# Nanobody design against a calmodulin-like protein from Teleopsis dalmanni

The target was a calmodulin-like protein from Teleopsis dalmanni; the sequence shown may be only one domain of it. The binder was a nanobody, with residues numbered sequentially along the chain.

Target sequence: MENDLTEEDLATLKEYYKIFRDSSTGNITLESLQTIMACMGPIKTDEEVASVFAQYDTTQRGSLTYDELVVCMKQELHQPPPRVSLEEEFKKLDKNKDGFITAADLRQVIINLGLNIPDDEIEGMIAEVAGTDGLVDTDKFTKLFTLN

Starting binder sequence: QVQLVESGGGLVQAGGSLRLSCAASGRTISLYLMGWFRQAPGKEREFVAAISRFSSRTYYADSVKGRFTISRDNAKNTVYLQMNSLKPEDTAVYYCAAIPYRGLYRGSPVPPAYWGQGTQVTVSS

Modelled complex:
């Protein structure tokens, strides 16, 4: 799915570029792209980001220019799952209608929505929103996909 | 909204070690990718290290990789930078940053990053 960046997305990306660019080259290293994607793009494994980096490092210098970063982000940004889609999947699994599901049920929601979230990110998300009984608060989980 | 206060800076001889701390208040750091940046006199601020929101994934600038370690303690709402094998070129003001996940719910009025006031690290030869 190809997306054009909105003016607001471009402004934000330019701010991340200013924050993360290498001081000696003015370019974005692999580590910085991994960090930018963790903040702005879809969640990817480090290996997936390295593959994307190699694709857009057109001069093979080991870094991305700002223009290459912009092209990269246009291709790699995806729509989040709609909030409604998350809530509908949770509703199917929340038999007690109390707003809680198991960690196993949450993993099934991730699969059903086609979310490509690495396992260690899933474990961290569960740890953030699960109670002492191991049940996942679905409202808290949904809010992990919004800005504070 | 989140407020960040760095500490632990100081003067150290080359080859020495320092541990920086970044105490957060107002919001839990579990909501942010946490990072360290530095700015030497006459230079622009540069990326040093970052740690993900939900995992142990860490990212380092090439110049510090293998020498610096970022970590977080969510219970203490604090991020650390362990700096070993310090060199004079590590001399800078070090800034903590809290970087919200903007993800795919874009258009939020939050800034790209929240910054601390900085702590001075000076490495003498």
């Amino acid at each position: 799915m190809e997306n054009d960046l909105t003016e607001e997305d471009l402004a934000t990306l330019k701010e991340y570029y200013k924050i993360f660019r290498d001081s000696s080259t003015g370019n974005i290293t692999l580590e910085s792209l991994q960090t930018i994607m963790a903040c702005m793009g879809p969640i990817k494994t480090d290996e997936e980001v390295a593959s994307v980096f190699a694709q857009y490092d057109t001069t093979q210098r080991g870094s991305l220019t700002y223009d290459e970063l912009v092209v990269c982000m246009k291709q790699e940004l995806h729509q989040p799952p709609p909030r409604v889609s998350l809530e509908e999947e949770f509703k199917k699994l929340d038999k007690n209608k109390d707003g809680f599901i198991t960690a196993a049920d949450l993993r099934q929601v991730i699969i059903n929505l086609g979310l490509n979230i690495p396992d260690d990110e899933i474990e961290g998300m569960i740890a953030e929103v699960a109670g002492t009984d191991g049940l996942v608060d679905t409202d808290k989980f949904t809010k992990l996909f919004t800005l504070n | 909204q989140v407020q960040l206060v760095e500490s632990g800076g100081g003067l150290v001889q080359a080859g020495g070690s320092l541990r920086l701390s970044c105490a957060a208040s107002g919001r839990t750091i579990s909501l942010y990718l946490m990072g360290w940046f530095r700015q030497a006199p006459g230079k622009e601020r540069e990326f040093v290290a970052a740690i993900s929101r939900f995992s142990s994934r860490t990212y380092y600038a090439d110049s510090v990789k293998g020498r610096f370690t970022i970590s977080r303690d969510n219970a203490k709402n604090t991020v650390y930078l362990q700096m070993n094998s310090l060199k004079p070129e590590d001399t800078a003001v070090y800034y903590c940053a809290a970087i919200p996940y903007r993800g795919l719910y874009r258009g939020s009025p939050v800034p790209p990053a929240y910054w601390g006031q900085g702590t001075q690290v000076t490495v003498s030869s």

All structures and binding effects described here were computed, and none was measured.

The target site mixed greasy and acidic surfaces. Its helices supplied Tyr16, Ile19, Phe20, Ala38, Cys39 and Met125, while Asp9, Glu31, Asp46, Asp120 and Glu121 gave it negative charge. In the starting model, the binder's CDR3 lay along the Tyr16 and Cys39 region, with Leu33 of CDR1 close by on Thr35 and Cys39. CDR2 reached two areas: Phe54 met Gly124, Met125, Glu128 and Leu144, while Arg57 and Tyr59 met Asp46. The starting design was the first baseline.

Trial 1. Four mutations were made together: Leu33 to Tyr, Phe54 to Thr, Tyr59 to Phe and Arg102 to Leu. The old residues covered much of the site, with Arg102 lying on the target's Thr12 and Tyr16 and pairing backbone to backbone with Cys39. Once all four were in the sequence, affinity was predicted to be much lower, and the baseline stood. The model could not place the new side chains reliably, so the contacts gave no explanation and no single mutation could be blamed.

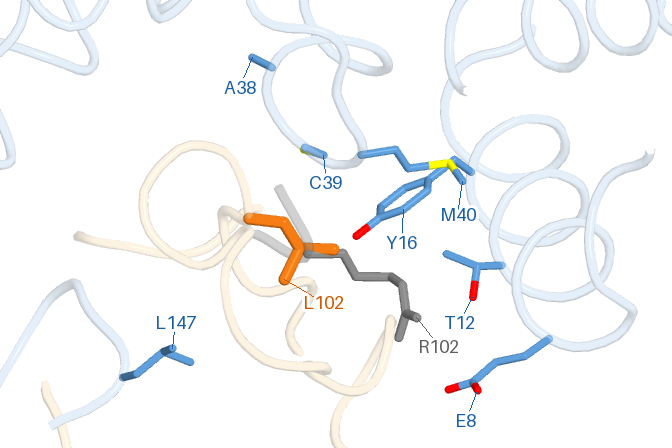
Close-up of Arg102 to Leu, with the old side chain gray, the new one orange, and target residues including Thr12, Tyr16 and Cys39 blue. Each close-up shows one of several predicted models, with close polar atoms joined by dashes; the text counts only contacts that most of the models share.

Trial 2. The mutations were Phe54 to Leu, Tyr59 to Arg, Ile99 to Leu and Ser108 to Lys. Tyr59 had rested on the target's Gln34 and hydrogen-bonded to Asp46; Ile99 had sat among Tyr16, Phe20 and Cys39. Against the baseline, the four were predicted to leave binding about the same, and they were not carried forward. Leu54 kept only Gly124, but Arg59 formed a salt bridge with Asp46 and Leu99 held all its old contacts. Gains and losses may have offset one another.

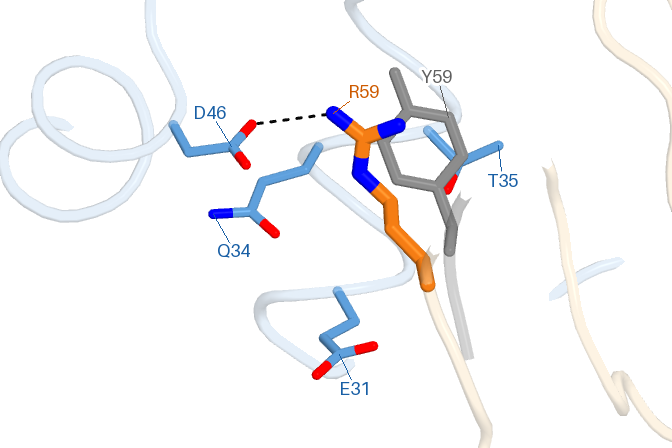
Close-up of Tyr59 to Arg, with the target's Glu31, Gln34, Thr35 and Asp46.

Trial 3. The single mutation was Arg27 to Leu, in CDR1, where the arginine had lain against the target's Asn148. In silico, the variant's affinity declined relative to the baseline, which was kept. Leu27 held no lasting contact with the target, and Tyr59 lost its hydrogen bond to Asp46. The shorter, uncharged leucine probably could not replace arginine's reach to a polar neighbor.

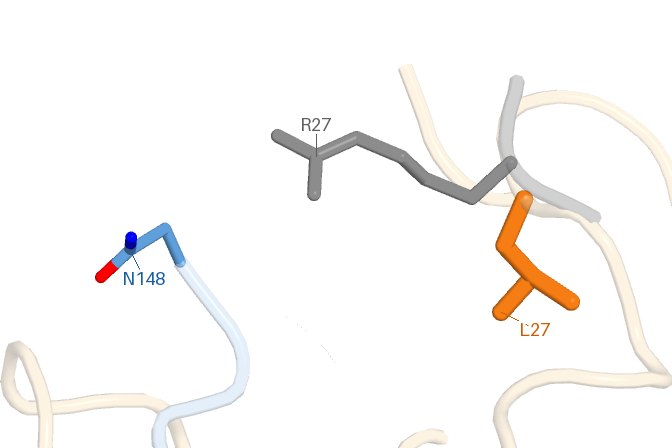
Close-up of Arg27 to Leu, with the target's Asn148.

Trial 4. Arg57 to Trp was tried alone. This CDR2 arginine had formed salt bridges with the target's Asp46 and Asp120, hydrogen-bonded to the backbone of Lys44 and touched Pro118. The prediction for Arg57 to Trp was a much worse binder, so the baseline stood. No dependable position was found for the tryptophan. Its neutral ring could not have replaced a positive charge between two acids, which is a likely reason for the drop.

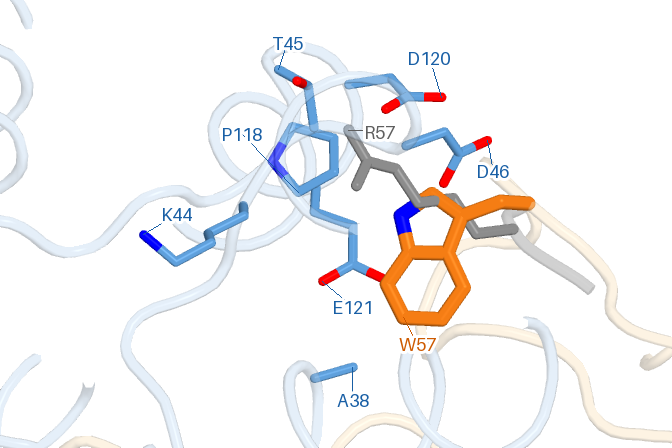
Close-up of Arg57 to Trp, with target residues including Lys44, Asp46, Pro118 and Asp120.

Trial 5. Four mutations came together: Arg27 to Leu again, Ser52 to Ile, Ser56 to Gly and Gly103 to Gln. Ser52 and Ser56 had made no lasting target contact, and Gly103 had only grazed Cys39 and Met40. Adding the four was predicted to make binding tighter, and this variant became the baseline. Gln103 now lightly met Ala38, Cys39, Met40, Gly41 and Thr146, and Ile52 brushed Ala38 and Glu121. The binder also shifted on the target. Since Leu27 alone had looked harmful, the benefit probably came from its companions, though the trial did not separate them.

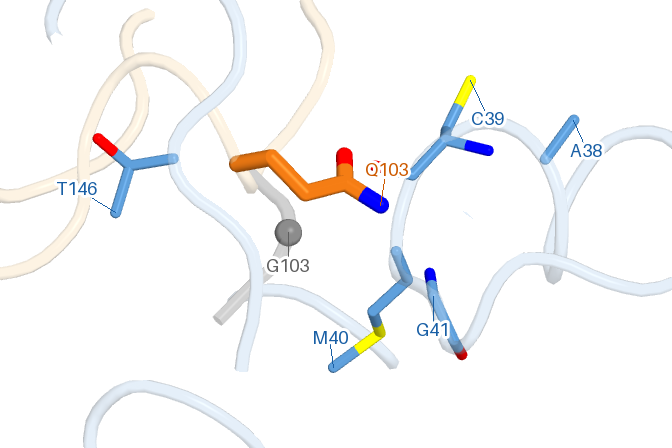
Close-up of Gly103 to Gln, with the target's Ala38, Cys39, Met40, Gly41 and Thr146.

Trial 6. The mutations were Arg53 to Val, Tyr59 to Trp, Ser108 to Phe and Val110 to Asn. Tyr59 now touched the target's Glu31, Gln34, Thr35 and Asp46, with a hydrogen bond to Asp46; the other three made only slight contacts. The combined variant was predicted to lose affinity for the target, and the baseline was kept. Trp59 hydrogen-bonded to Gln34 and Asp46, but the binder shifted and Phe54 left Gly124 and Met125. The binder's Asp62 also came near Glu31, and repulsion between these negative charges may have contributed.

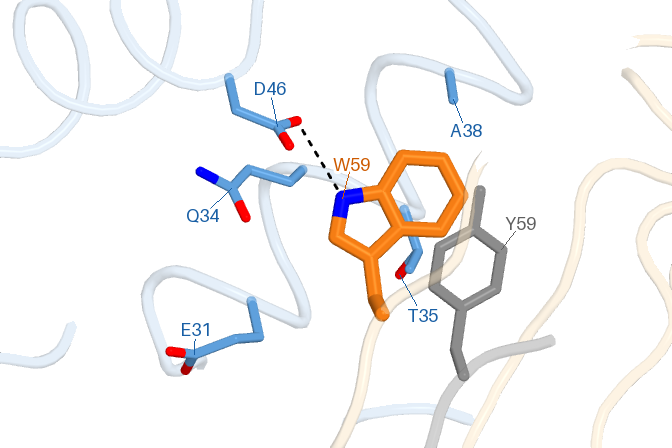
Close-up of Tyr59 to Trp, with the target's Glu31, Gln34, Thr35, Ala38 and Asp46.

Trial 7. Leu33 to Met was tested alone, at the CDR1 position resting on the target's Thr35 and Cys39. Once it was in the sequence, affinity was predicted to be much lower, and the baseline stood. Met33 kept both contacts and added Phe20, while Tyr59 lost some contact with Asp46. These changes do not explain so large a drop.

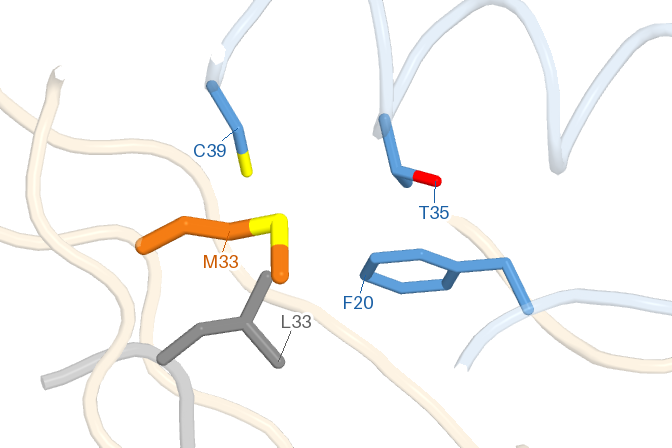
Close-up of Leu33 to Met, with the target's Phe20, Thr35 and Cys39.

Trial 8. Gln103 was returned to Gly, with the rest of the baseline unchanged. The glutamine had made its light contacts from Ala38 to Gly41 and with Thr146. Against the baseline, Gln103 to Gly was predicted to leave a poorer binder, and it was dropped. Gly103 no longer reached Ala38 or Thr146, and Arg57 and Arg102 each lost a contact, though Arg53 gained a hydrogen bond to the backbone of Ala38. Glycine's missing side chain is the simplest explanation, and the result suggests that Gln103 was helping.

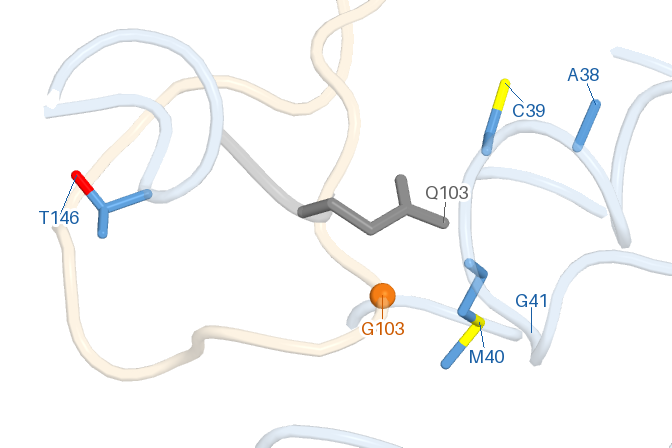
Close-up of Gln103 to Gly, with the target's Ala38, Cys39, Met40, Gly41 and Thr146.

Trial 9. Phe54 to Tyr was tried alone in CDR2, where the phenylalanine lay against the target's Gly124, Met125, Glu128 and Phe145. In silico, the variant's affinity was about on par with the baseline, which was retained. Tyr54 kept most of the contacts and hydrogen-bonded to the backbone of Leu144, while the binder's Glu44 lost its salt bridge with Arg21. A similar aromatic ring probably preserved most of the fit.

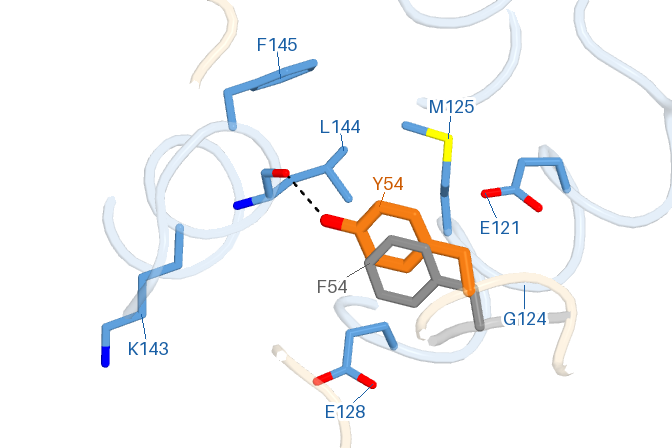
Close-up of Phe54 to Tyr, with target residues including Gly124, Met125, Glu128 and Leu144.

Trial 10. Leu33 to Tyr, Ala50 to Tyr, Arg53 to Leu and Ile99 to Met were combined. Leu33 touched the target's Thr35 and Cys39, Ile99 touched Tyr16 and Phe20, and Ala50 and Arg53 made slight contacts. The prediction for the four together was a much worse binder, and the baseline stood. None of the new side chains could be placed with confidence. Two added tyrosines may have been too bulky for this region, but the mutations were not separated.

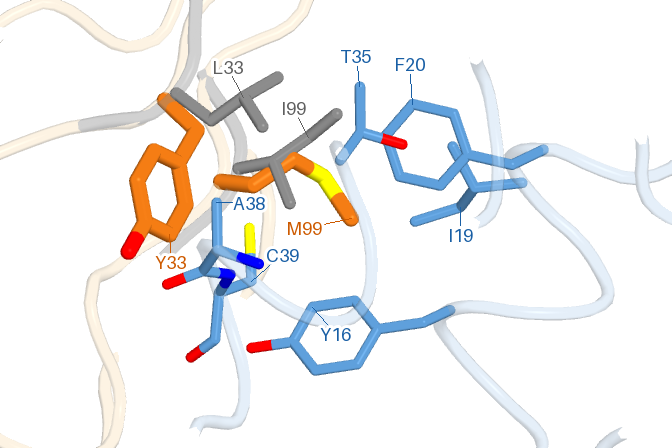
Close-up of Leu33 to Tyr and Ile99 to Met, with the variant laid onto the earlier design's pose beside target residues including Tyr16, Phe20, Thr35 and Cys39.

Trial 11. Arg57 to Thr was made alone, at a position now bridging to the target's Asp46, Asp120 and Glu121. Adding it was predicted to make binding weaker, so the baseline was kept. Thr57 held no lasting contact, the binder shifted, and Arg102 lost its salt bridge with Asp9. Threonine is short and uncharged, so it probably could not answer the three acids.

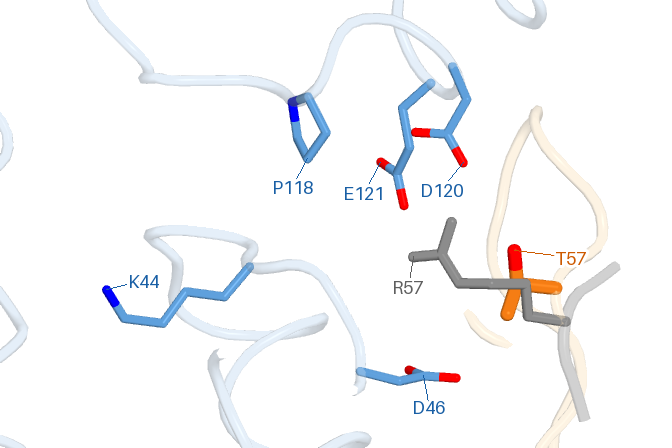
Close-up of Arg57 to Thr, with the target's Lys44, Asp46, Pro118, Asp120 and Glu121.

Trial 12. The mutations were Leu33 to Ile, Phe54 to Tyr, Tyr105 to Phe and Val110 to Thr. Leu33 and Phe54 held their usual places, Val110 grazed the target's Thr12, and Tyr105 had no lasting contact. The variant was predicted to lose a large amount of affinity, and the baseline stood. Phe105 reached Leu147 and Thr110 hydrogen-bonded to Thr12, but Ile33 kept only Cys39 and Tyr54 only Met125. Tyr54 alone had been neutral, so the loss probably involved its companions.

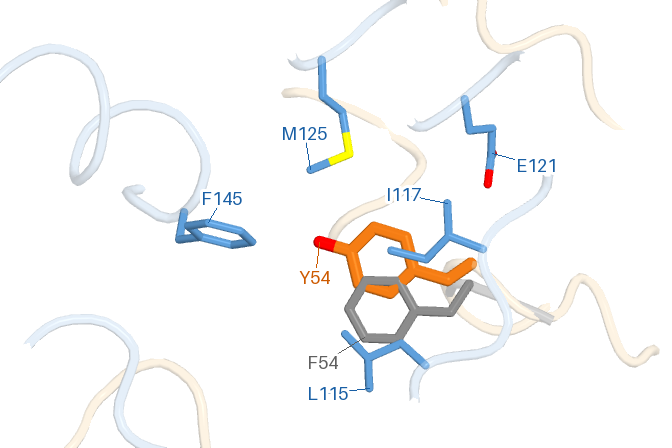
Close-up of Phe54 to Tyr, with the old binder laid onto the new pose beside target residues including Glu121, Met125 and Phe145.

Trial 13. Arg57 to Tyr, Pro100 to Ile, Tyr101 to Lys and Arg106 to Gln were combined. Besides Arg57's acidic contacts, Pro100 hydrogen-bonded through its backbone to the target's Tyr16, Tyr101 lay on Ala38 and Cys39, and Arg106 grazed Asp9 and Thr146. Once these were in the sequence, affinity was predicted to be much lower, and the baseline was kept. The new side chains had no reliable placement. Two lost arginines facing an acidic target may account for part of the drop.

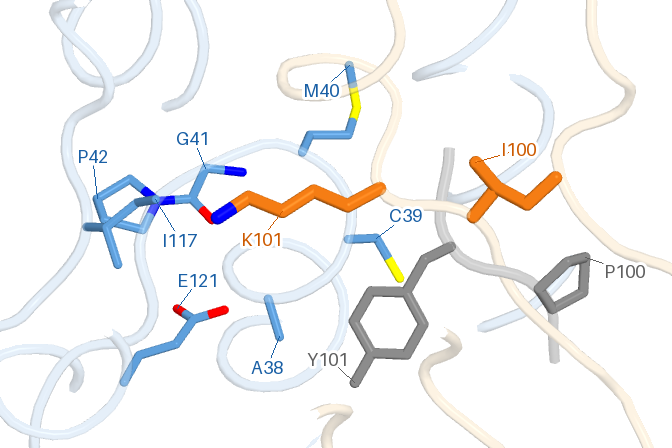
Close-up of Tyr101 to Lys and Pro100 to Ile, with target residues including Ala38, Cys39, Met40 and Glu121.

Trial 14. Leu33 to Lys was tested alone, again replacing the contacts with the target's Thr35 and Cys39. Against the baseline, it was predicted to leave a much poorer binder, and it was not carried forward. Lys33 hydrogen-bonded to the backbones of Ala38 and Gly41, but the binder shifted and Arg57 lost its salt bridge with Asp46. Placing a charge in a largely greasy area was probably costly.

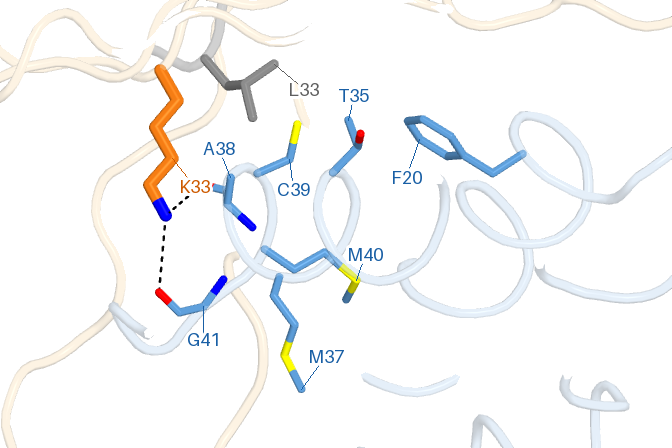
Close-up of Leu33 to Lys, with target residues including Phe20, Thr35, Ala38, Cys39 and Gly41.

Trial 15. Ser55 to Gly was made alone in CDR2, where the serine lay against the target's Asp120 and Glu121. In silico, the variant's affinity improved over the baseline, and it became the new baseline. Gly55 touched Asp120, Glu121 and Gly124 only lightly. Elsewhere, Arg102 gained contact with Tyr16 and Gln103 hydrogen-bonded to the backbone of Gly41, while Glu44 lost its salt bridge with Arg21. The smaller residue may have allowed a better overall fit.

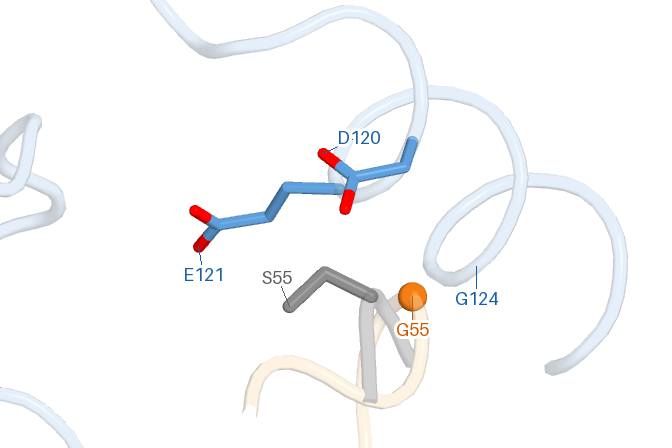
Close-up of Ser55 to Gly, with the target's Asp120, Glu121 and Gly124.

Trial 16. Arg53 to Ile, Gly55 to Ala, Arg57 to Ile and Tyr59 to Arg were combined. Arg57 bridged to the target's Asp46 and Glu121, Tyr59 spanned Glu31 to Asp46, and Arg53 and Gly55 made light contacts. The prediction for the set was a much worse binder, and the baseline stood. Ile57 had no lasting contact, Arg59 bridged to Glu31 instead of bonding to Asp46, and the binder shifted. Losing the charge at position 57 was a likely contributor.

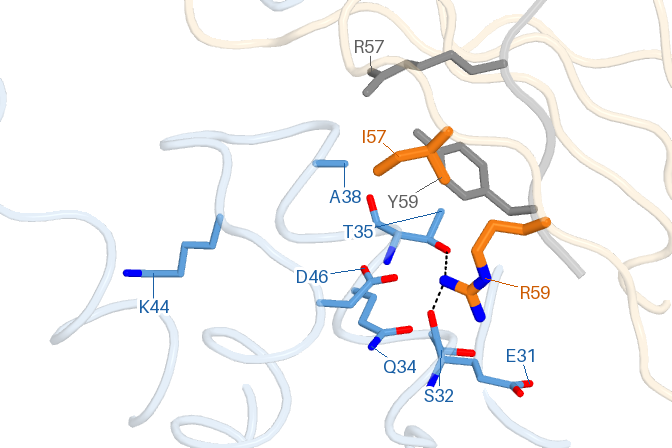
Close-up of Tyr59 to Arg and Arg57 to Ile, with target residues including Glu31, Gln34, Thr35 and Asp46.

Trial 17. Phe54 to Trp was tried alone, replacing a ring that touched the target's Gly124, Met125 and Glu128. Adding it was predicted to make binding weaker, and the baseline was kept. Trp54 met Met125 and Phe145 but lost Gly124 and Glu128, although Leu31 gained Leu144. The larger ring probably fitted this space less well.

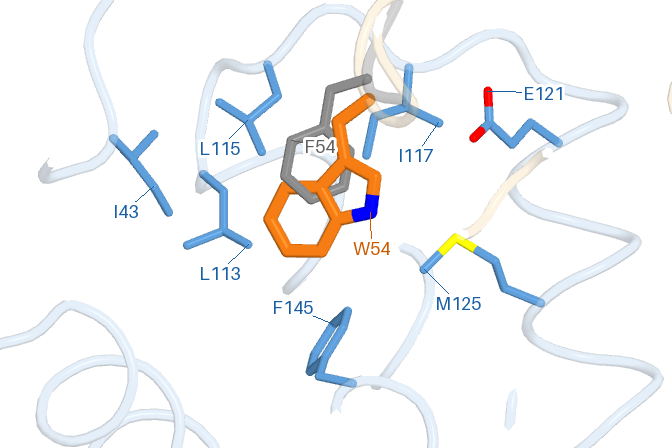
Close-up of Phe54 to Trp, with the old binder laid onto the new pose beside target residues including Glu121, Met125 and Phe145.

Trial 18. Tyr59 to Arg was tested alone, removing the tyrosine's contacts with the target's Glu31, Gln34, Thr35 and Asp46. The variant was predicted to lose affinity for the target, and the baseline stood. Arg59 formed a salt bridge with Asp46 and kept Gln34, but gave up Glu31 and Thr35, while Gln103 lost its hydrogen bond to Gly41. The new charge pair probably did not repay the lost tyrosine contacts.

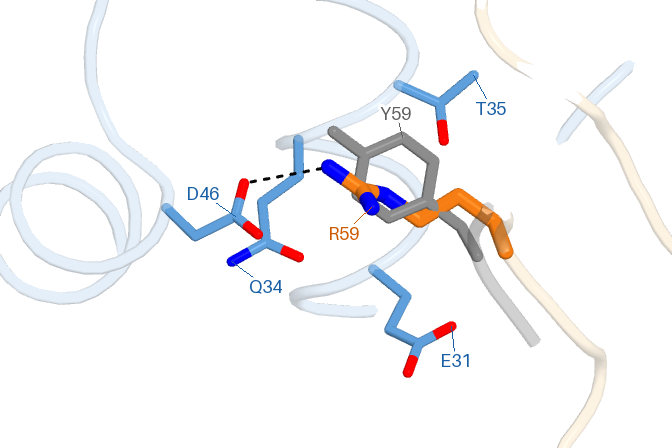
Close-up of Tyr59 to Arg, with the target's Glu31, Gln34, Thr35 and Asp46.

The best design overall was the variant from trial 15, carrying Leu27, Ile52, Gly55, Gly56 and Gln103. It was predicted to bind better than the starting design, with moderate confidence in its modelled interface.

Final binder sequence: QVQLVESGGGLVQAGGSLRLSCAASGLTISLYLMGWFRQAPGKEREFVAAIIRFGGRTYYADSVKGRFTISRDNAKNTVYLQMNSLKPEDTAVYYCAAIPYRQLYRGSPVPPAYWGQGTQVTVSS

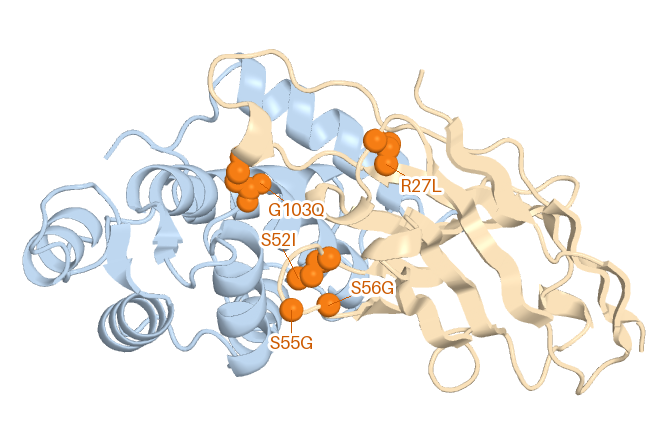
The whole final complex, with the target pale blue, the binder pale orange, and the side chains that differ from the start shown as orange spheres.

The predictions favored a binder that set greasy side chains against the target's Phe20, Cys39 and Met125 and positive charge against its acids. Position 33 called for leucine: methionine and lysine each caused a large predicted loss alone, and tyrosine and isoleucine appeared only in groups that failed. Position 57 called for arginine facing Asp46 and Glu121, since every neutral replacement accompanied a loss, two of them as single mutations.

Position 54 suited a medium-sized aromatic. Phenylalanine and tyrosine were about equal, tryptophan was worse, and leucine was tolerated only within a mixed group. Tyrosine was the safest choice at 59; arginine was neutral in one early group but worse when tested alone later. In CDR3, glutamine at 103 was favored over glycine, while Arg102 and Tyr101 kept substantial contacts but were never tested singly.

Glycine at 55 was favored over serine. The value of Ile52 and Gly56 remained unresolved because they arrived together, and Leu27 was harmful when first tested alone. The main things to avoid were charge at position 33, loss of charge at 57 and excess bulk at 54. New contacts alone were a poor guide: methionine at 33 gained one and still fared far worse.